User: The target is an ABM domain-containing protein from Actinomycetes, possibly a single domain of it. The site spans helices and neighboring strands, and the binder is a 66-residue minibinder.

Target: MTTISTPATIIIAGRVFLPPEQVRDYLADAQALYPIGEANPGARLISFGLDDEAAGVVTILEHFGSQEAQDRHFSHPDVVAFLTKWSPLMRNEVLKFDASNERNPTEA

Starting binder: EKITVIFWADIVIVKRGDDYYMVRLDGPIPEELKEELRKLDDEEEAVELLKEYAEKNGIPYKITKR

In silico complex, binder last:
């Protein structure tokens, strides 16, 4: 029952693995990215969540309204600088998904 | 000056100093290719290798230079 569909949005989700002693610094640096997301109308959610500090695990959830919004976010110089700083210390397992039919899960 | 190659989801950033290429690939990057890219010391060579891989495998891509 999808006679009319909304355009697909984009979810990037997964995990980052870091030396445990650096997880808090990573999350602190990530705080600087939230205003960048707020300034980008198509960046619907930018979230870095502490999963398991002792194992060095951070959960990533990013939601963009369009490919243009994703491209705008990742071309921001502060986002590039963040990824550049942490790339040698982290391993990431993040995937990209096209998402559609967004709805409140309790909606009729 | 050494290049940095960063992988995040479908994005590869190839960076030297303040300049970089952003390469978005709509397809998988084999681990062997990632290892090869990390060994290069020339950003245009790295971008060309990604482009050749994408074209050979029919993977849509977009390259932006900053």
């Amino acid at each position: 029952m999808t006679t009319i569909s909304t355009p697909a949005t984009i979810i990037i989700a997964g995990r980052v693995f870091l030396p445990p002693e650096q997880v808090r610094d990573y999350l602190a640096d990530a705080q600087a990215l939230y205003p960048i997301g707020e300034a980008n109308p198509g960046a619907r959610l930018i979230s870095f969540g502490l999963d398991d500090e002792a194992a060095g695990v951070v959960t990533i959830l990013e939601h963009f309204g369009s490919q243009e919004a994703q491209d705008r976010h990742f071309s921001h110089p502060d986002v590039v600088a963040f990824l550049t700083k942490w790339s040698p210390l982290m391993r990431n397992e993040v995937l990209k998904f096209d998402a559609s039919n967004e709805r409140n899960p309790t909606e009729a | 000056e050494k290049i940095t190659v960063i992988f995040w989801a479908d994005i590869v950033i190839v960076k030297r100093g303040d300049d970089y290429y952003m390469v978005r690939l709509d397809g998988p990057i084999p681990e062997e290719l990632k290892e090869e890219l990390r060994k290069l010391d020339d950003e245009e060579e790295a971008v060309e290798l990604l482009k050749e891989y994408a074209e050979k495998n029919g993977i849509p891509y977009k390259i932006t230079k900053r």

How do they meet?

Reply: The binder's W8 sits among nonpolar target residues, including F74, L83, M90 and V94, while its I6, I11, I13 and M22 lie against the helices. Polar links join binder D10 to target Q70 and K96, binder R24 and K62 to target D71, and binder Y20 and R66 to target S75. All structures and binding effects here are computed, and none has been tested experimentally. Each mutant is compared with the parent, the best design so far.

User: What happens with A9->Y and R24->T in the binder?

Reply: Predicted binding is much weaker, so the parent stays. Loop residue A9 touches target I12, and R24 forms a salt bridge with target D71. The mutant cannot be placed reliably. Tyrosine may crowd the loop and threonine lacks arginine's charge, but their effects cannot be separated.

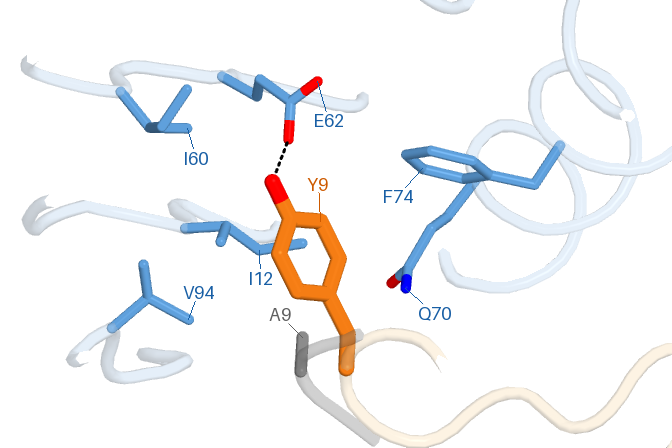
A9->Y near target I12, F74 and V94, with the old side chain gray, the new one orange and target residues blue. In every panel, a dashed line is a polar contact in that particular model; the text follows the consensus of the predictions, so the two can differ.

User: What about W8->F with I11->V?

Reply: Predicted affinity is higher, and this mutant becomes the parent. On the first strand, F8 keeps tryptophan's contacts with target F74, L83, M90, N92 and V94, giving up V16, I60 and a hydrogen bond to E62. V11 still meets target F74, and binder T64 now reaches target S75. The smaller side chains may seat more easily, though either swap could be responsible.

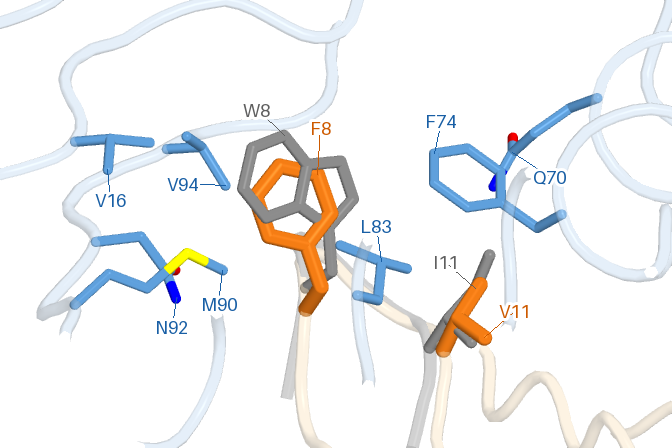
W8->F and I11->V beside target F74, L83 and M90.

User: And F8->H with D10->N?

Reply: The modelled interaction gets much weaker, and no dependable complex emerges. Histidine brings polarity to F8's nonpolar surroundings, while asparagine removes the charge that pairs D10 with target K96. Either could be costly.

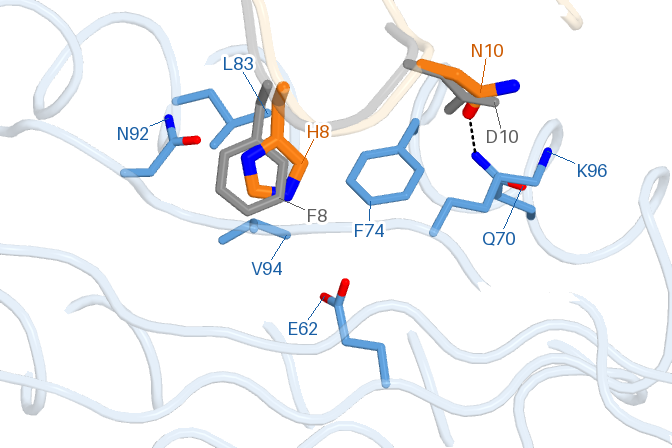
F8->H and D10->N near target Q70, F74 and K96.

User: How do A9->L and D10->E fare?

Reply: Predicted affinity is far lower, with the binder's placement uncertain. In the parent, this loop touches target I12, Q70 and K96. Glutamate preserves the charge, but both swaps add bulk, so the loop may no longer fit.

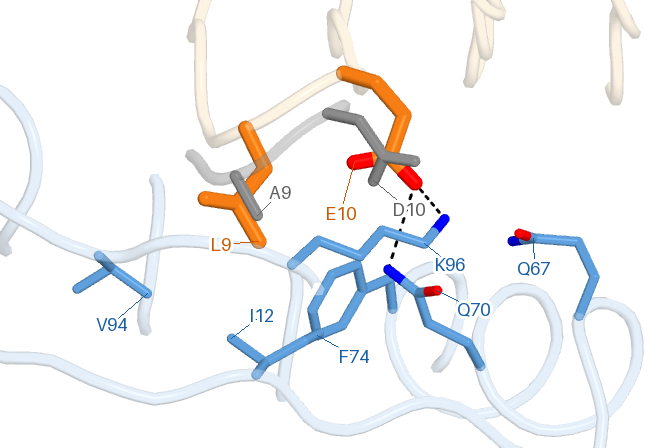
A9->L and D10->E beside target I12, Q70 and K96.

User: What do F8->I and Y20->F do?

Reply: They make predicted binding weaker. I8 reaches target F74 and L83 but loses M90, N92 and V94. On the third strand, F20 still lies against target S75, P77 and V80, but has no hydroxyl to bond with the S75 backbone. Both losses plausibly matter.

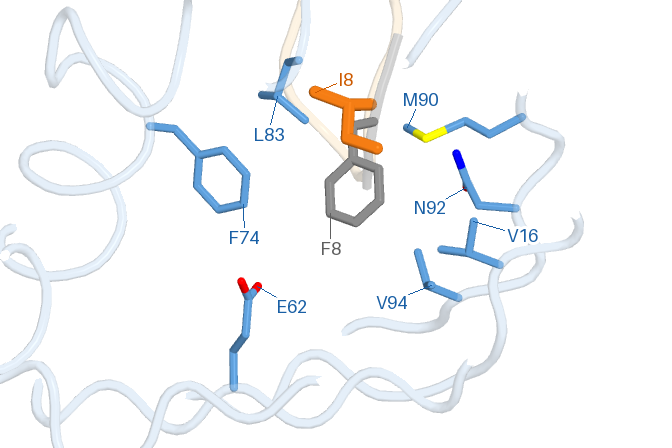
F8->I among target F74, L83, M90 and V94.

User: Suppose the swaps are I6->L and V11->R?

Reply: Predicted binding is far weaker, without a trustworthy pose to inspect. The parent's I6 rests on target L83, T84 and S87, and its V11 on target F74. Leucine changes the branching, and arginine puts a long, charged chain at a nonpolar contact, so either might disrupt the fit.

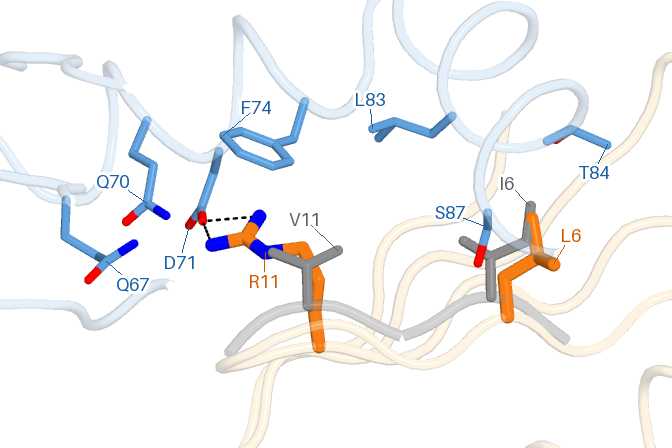
I6->L and V11->R near target F74, L83 and S87.

User: What comes of Y20->D with R24->E?

Reply: Much lower predicted affinity, and no reliable arrangement. Aspartate removes the ring that covers target P77 and V80. Glutamate reverses the charge facing target D71, probably turning attraction into repulsion, even though it might suit the target's nearby K96.

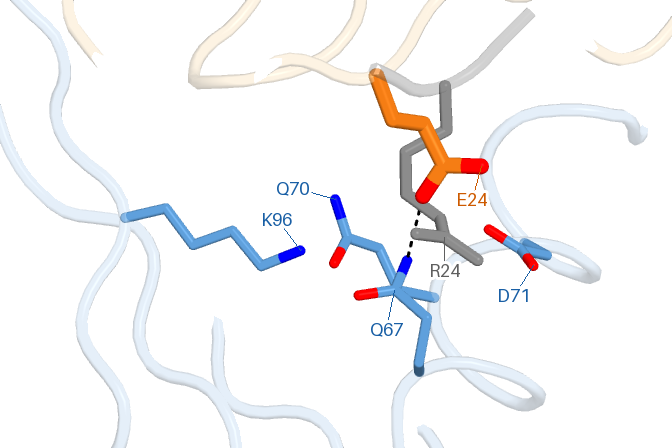
R24->E beside target Q67, D71 and K96.

User: And M22->V with T64->I?

Reply: The modelled interaction gets stronger, and both swaps carry forward. M22 touches target D71, F74 and S75, whereas V22 touches only S75. On the fourth strand, I64 keeps threonine's contact with target S75 and adds D71. Valine and isoleucine both suit strands and may fit this helix better as a pair.

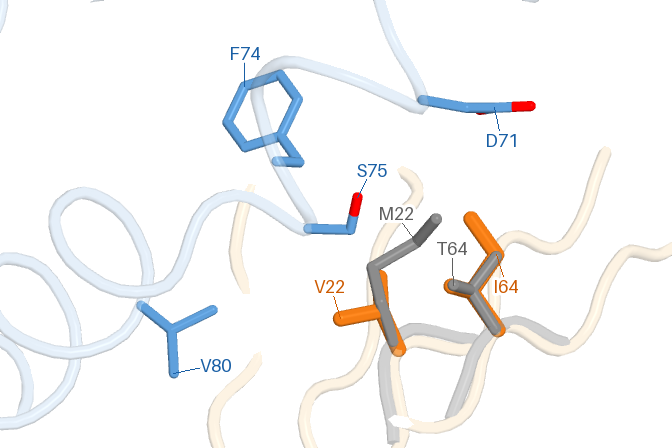
M22->V and T64->I facing target D71, F74 and S75.

User: How about F8->Q and Y20->N?

Reply: Predicted affinity is much lower, and the mutant finds no convincing position. Amides replace two rings, one against target F74 and L83, the other against target P77 and V80. Lost nonpolar packing is a likely cause.

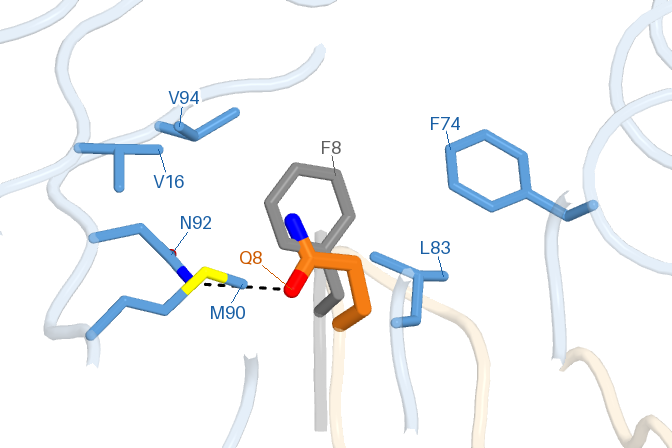
F8->Q surrounded by target F74, L83 and M90.

User: What follows from A9->K with Y20->H?

Reply: The modelled interaction gets far weaker, leaving the new contacts unknown. Lysine brings length and charge to alanine's spot beside target I12. Histidine is shorter than tyrosine and may miss the target's S75 backbone.

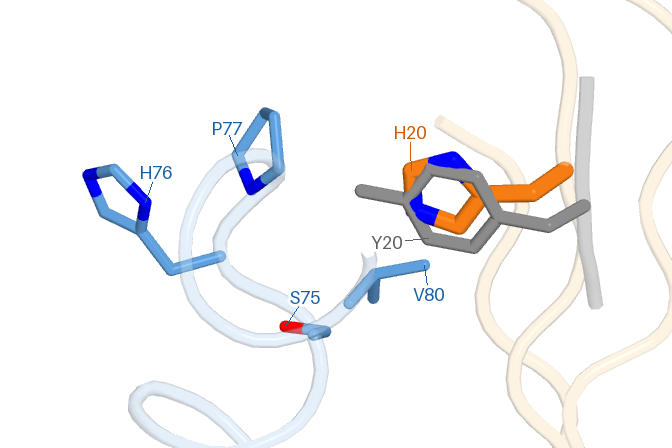
Y20->H near target S75, P77 and V80.

User: What about E1->S and I6->V?

Reply: Predicted binding is stronger, making this the new parent. Binder position 1 has no lasting target contact before or after. V6 keeps target L83 and S87 but lets go of T84. These contacts do not explain the gain, and neither swap can be credited alone.

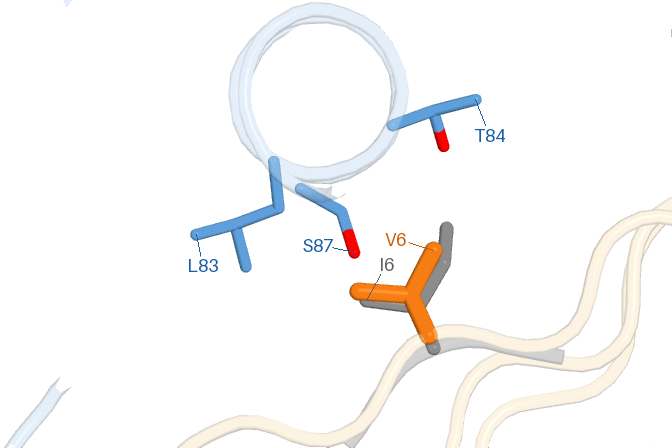
I6->V beside target L83, T84 and S87.

User: And R16->K with I29->V?

Reply: Predicted affinity is essentially unchanged, so the parent is kept. Both swaps are conservative, one on the second strand and one in a loop, and neither position steadily touches the target in either design.

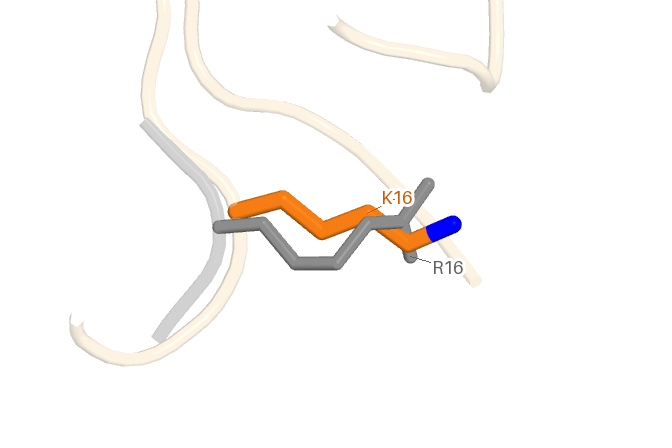
R16->K, with no target residue close enough to be drawn.

User: How does the mutant with F8->L and V11->P compare?

Reply: Its predicted binding is much weaker, with no well-defined complex. Both parent residues touch target F74. Leucine is nonpolar but lacks the broad ring, and proline, missing a backbone hydrogen-bond donor, may distort the binder's second strand.

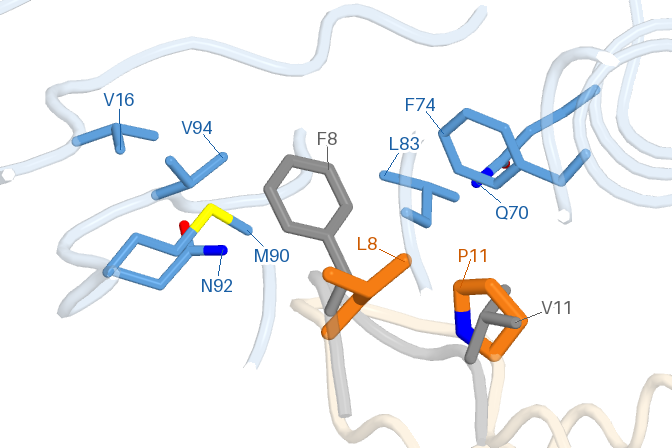
F8->L and V11->P near target F74, L83 and V94.

User: What happens with V22->H and I64->T?

Reply: The modelled interaction gets weaker. H22 adds target D71 and F74 to valine's S75 contact, and binder R24 gains packing against target D71. However, T64 loses isoleucine's hold on target D71 and S75. That loss, or the cost of burying histidine, may outweigh the added contacts.

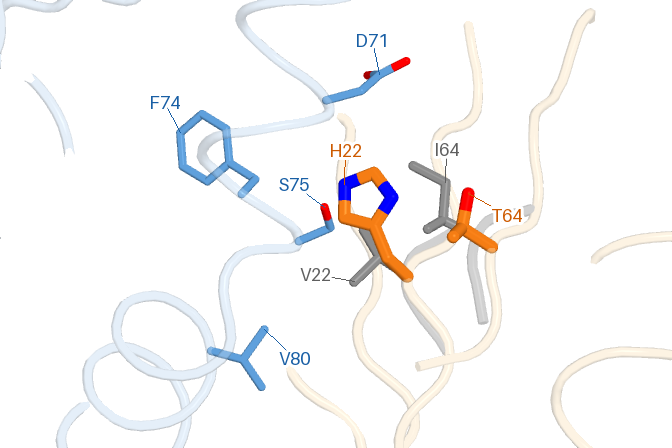
V22->H and I64->T facing target D71, F74 and S75.

User: And V11->I with I13->K?

Reply: Predicted affinity is far lower, and the pose is unresolved. Position 11 faces target F74 and accommodates isoleucine in the starting binder. Suspicion therefore falls more on lysine, which puts a charge where I13 meets the target's nonpolar V80 and L83, though its effect is not isolated.

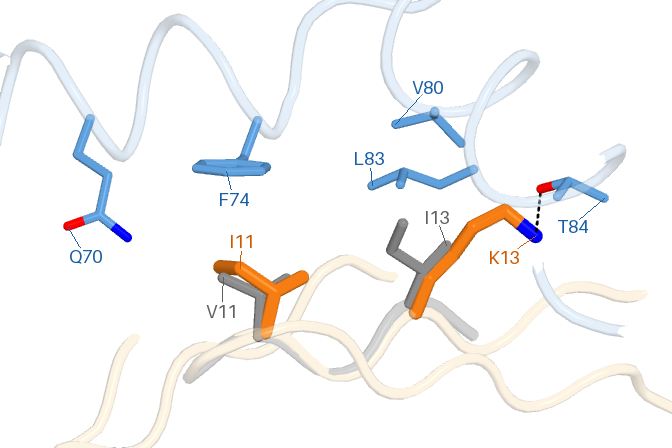
V11->I and I13->K beside target F74, V80 and L83.

User: What does F8->H do alongside R66->N?

Reply: Predicted binding is weaker. H8 retains target F74 and L83 but loses M90, N92 and V94, while N66, at the binder's end, drops arginine's hydrogen bond to target S75. The earlier histidine mutant fares worse, hinting that D10->N adds damage there, although the parents differ.

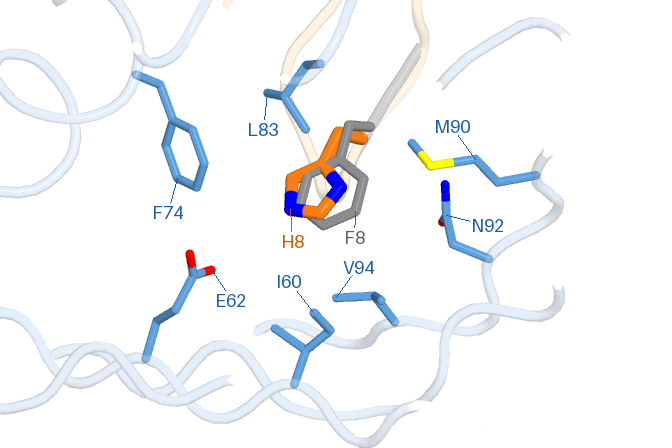
F8->H among target F74, L83, M90 and V94.

User: How about T4->V and A9->M?

Reply: The modelled interaction stays about the same, and neither swap is kept. Binder position 4 only grazes target T84 either way. M9 keeps target I12 and adds V94, but binder F8 loses that same V94, and binder V6 loses target L83 and S87. A longer side chain can apparently fit at position 9, perhaps at the expense of neighboring contacts.

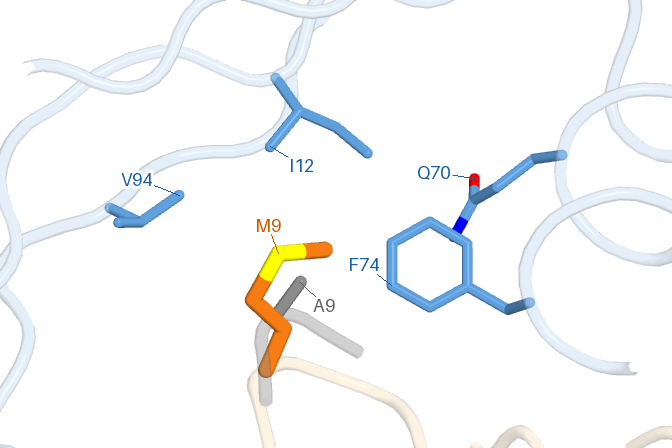
A9->M near target I12 and V94.

User: What is the result of Y20->L with I64->T?

Reply: Predicted affinity is much lower. L20 keeps only target V80, losing P77 and S75, including the backbone hydrogen bond. T64 leaves target D71 and just brushes S75, and binder K15 loses target V80. New contacts from binder R24 to target D71 and binder R66 to the target's S75 backbone seem not to compensate. The drop exceeds that of the other I64->T mutant, suggesting that tyrosine matters.

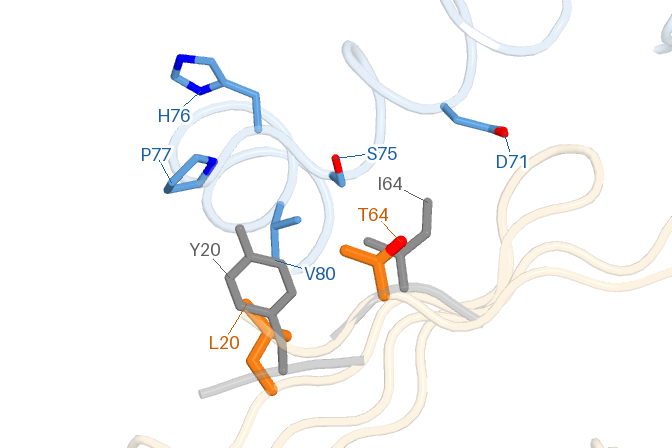
Y20->L and I64->T beside target D71, S75, P77 and V80.

User: And T4->A with D10->R?

Reply: The modelled interaction gets much weaker. A4, like threonine, hardly reaches target T84. R10 makes no steady contact, forfeiting aspartate's hydrogen bond to target Q70 and salt bridge with K96, though binder R24 gains packing against target D71. Charge reversal beside the target's lysine is the likelier cause.

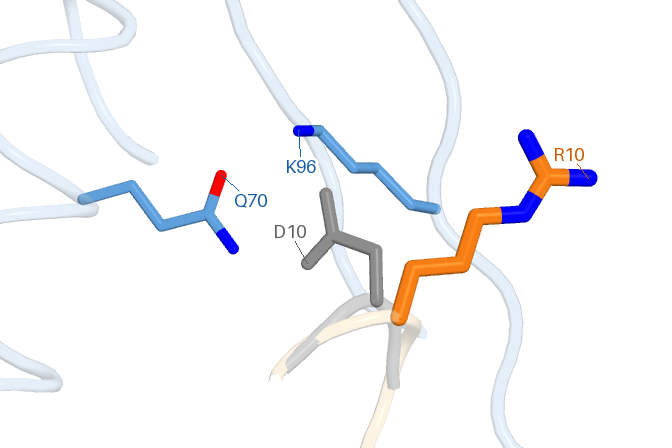
D10->R near target Q70 and K96.

User: Which design is best overall?

Reply: It is the parent carrying E1->S, I6->V, W8->F, I11->V, M22->V and T64->I. Its predicted affinity is far higher than the starting binder's, and its interface is modelled with confidence.

Final binder: SKITVVFFADVVIVKRGDDYYVVRLDGPIPEELKEELRKLDDEEEAVELLKEYAEKNGIPYKIIKR

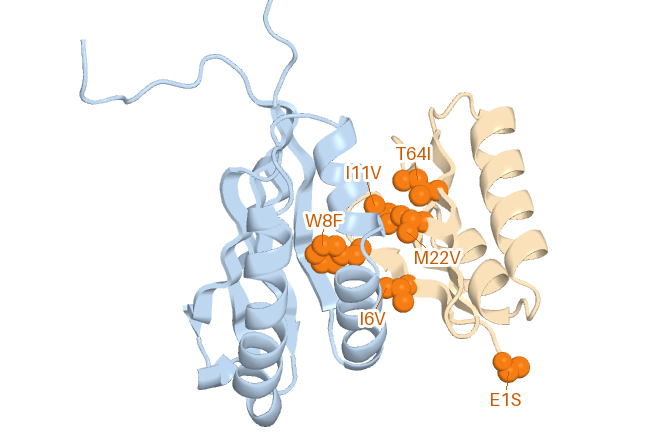
The whole final complex, with the target pale blue, the binder pale orange and side chains that differ from the start as orange spheres.

User: What does this target want from a binder?

Reply: The predictions favor two aromatic anchors. Binder F8 spans the target patch of F74, L83, M90, N92 and V94, while binder Y20 covers target P77 and V80 and hydrogen-bonds to the S75 backbone. Around them, the binder's branched, nonpolar V6, V11, I13, V22 and I64 lie against the helices, and its small A9 suffices beside target I12.

For polar contacts, they favor aspartate at binder position 10 facing target Q70 and K96. The best design also retains R24 and K62 opposite target D71, and R66 bonded to target S75.

Because the swaps come in pairs, individual preferences remain inferences. Still, the predictions argue against polar or nonaromatic replacements for binder F8, replacing Y20 or D10, positive charge at 11 or 13, proline at 11, and negative charge at 24. They appear to reward fit more than bulk or extra contacts, since each improved mutant includes a smaller side chain at the interface.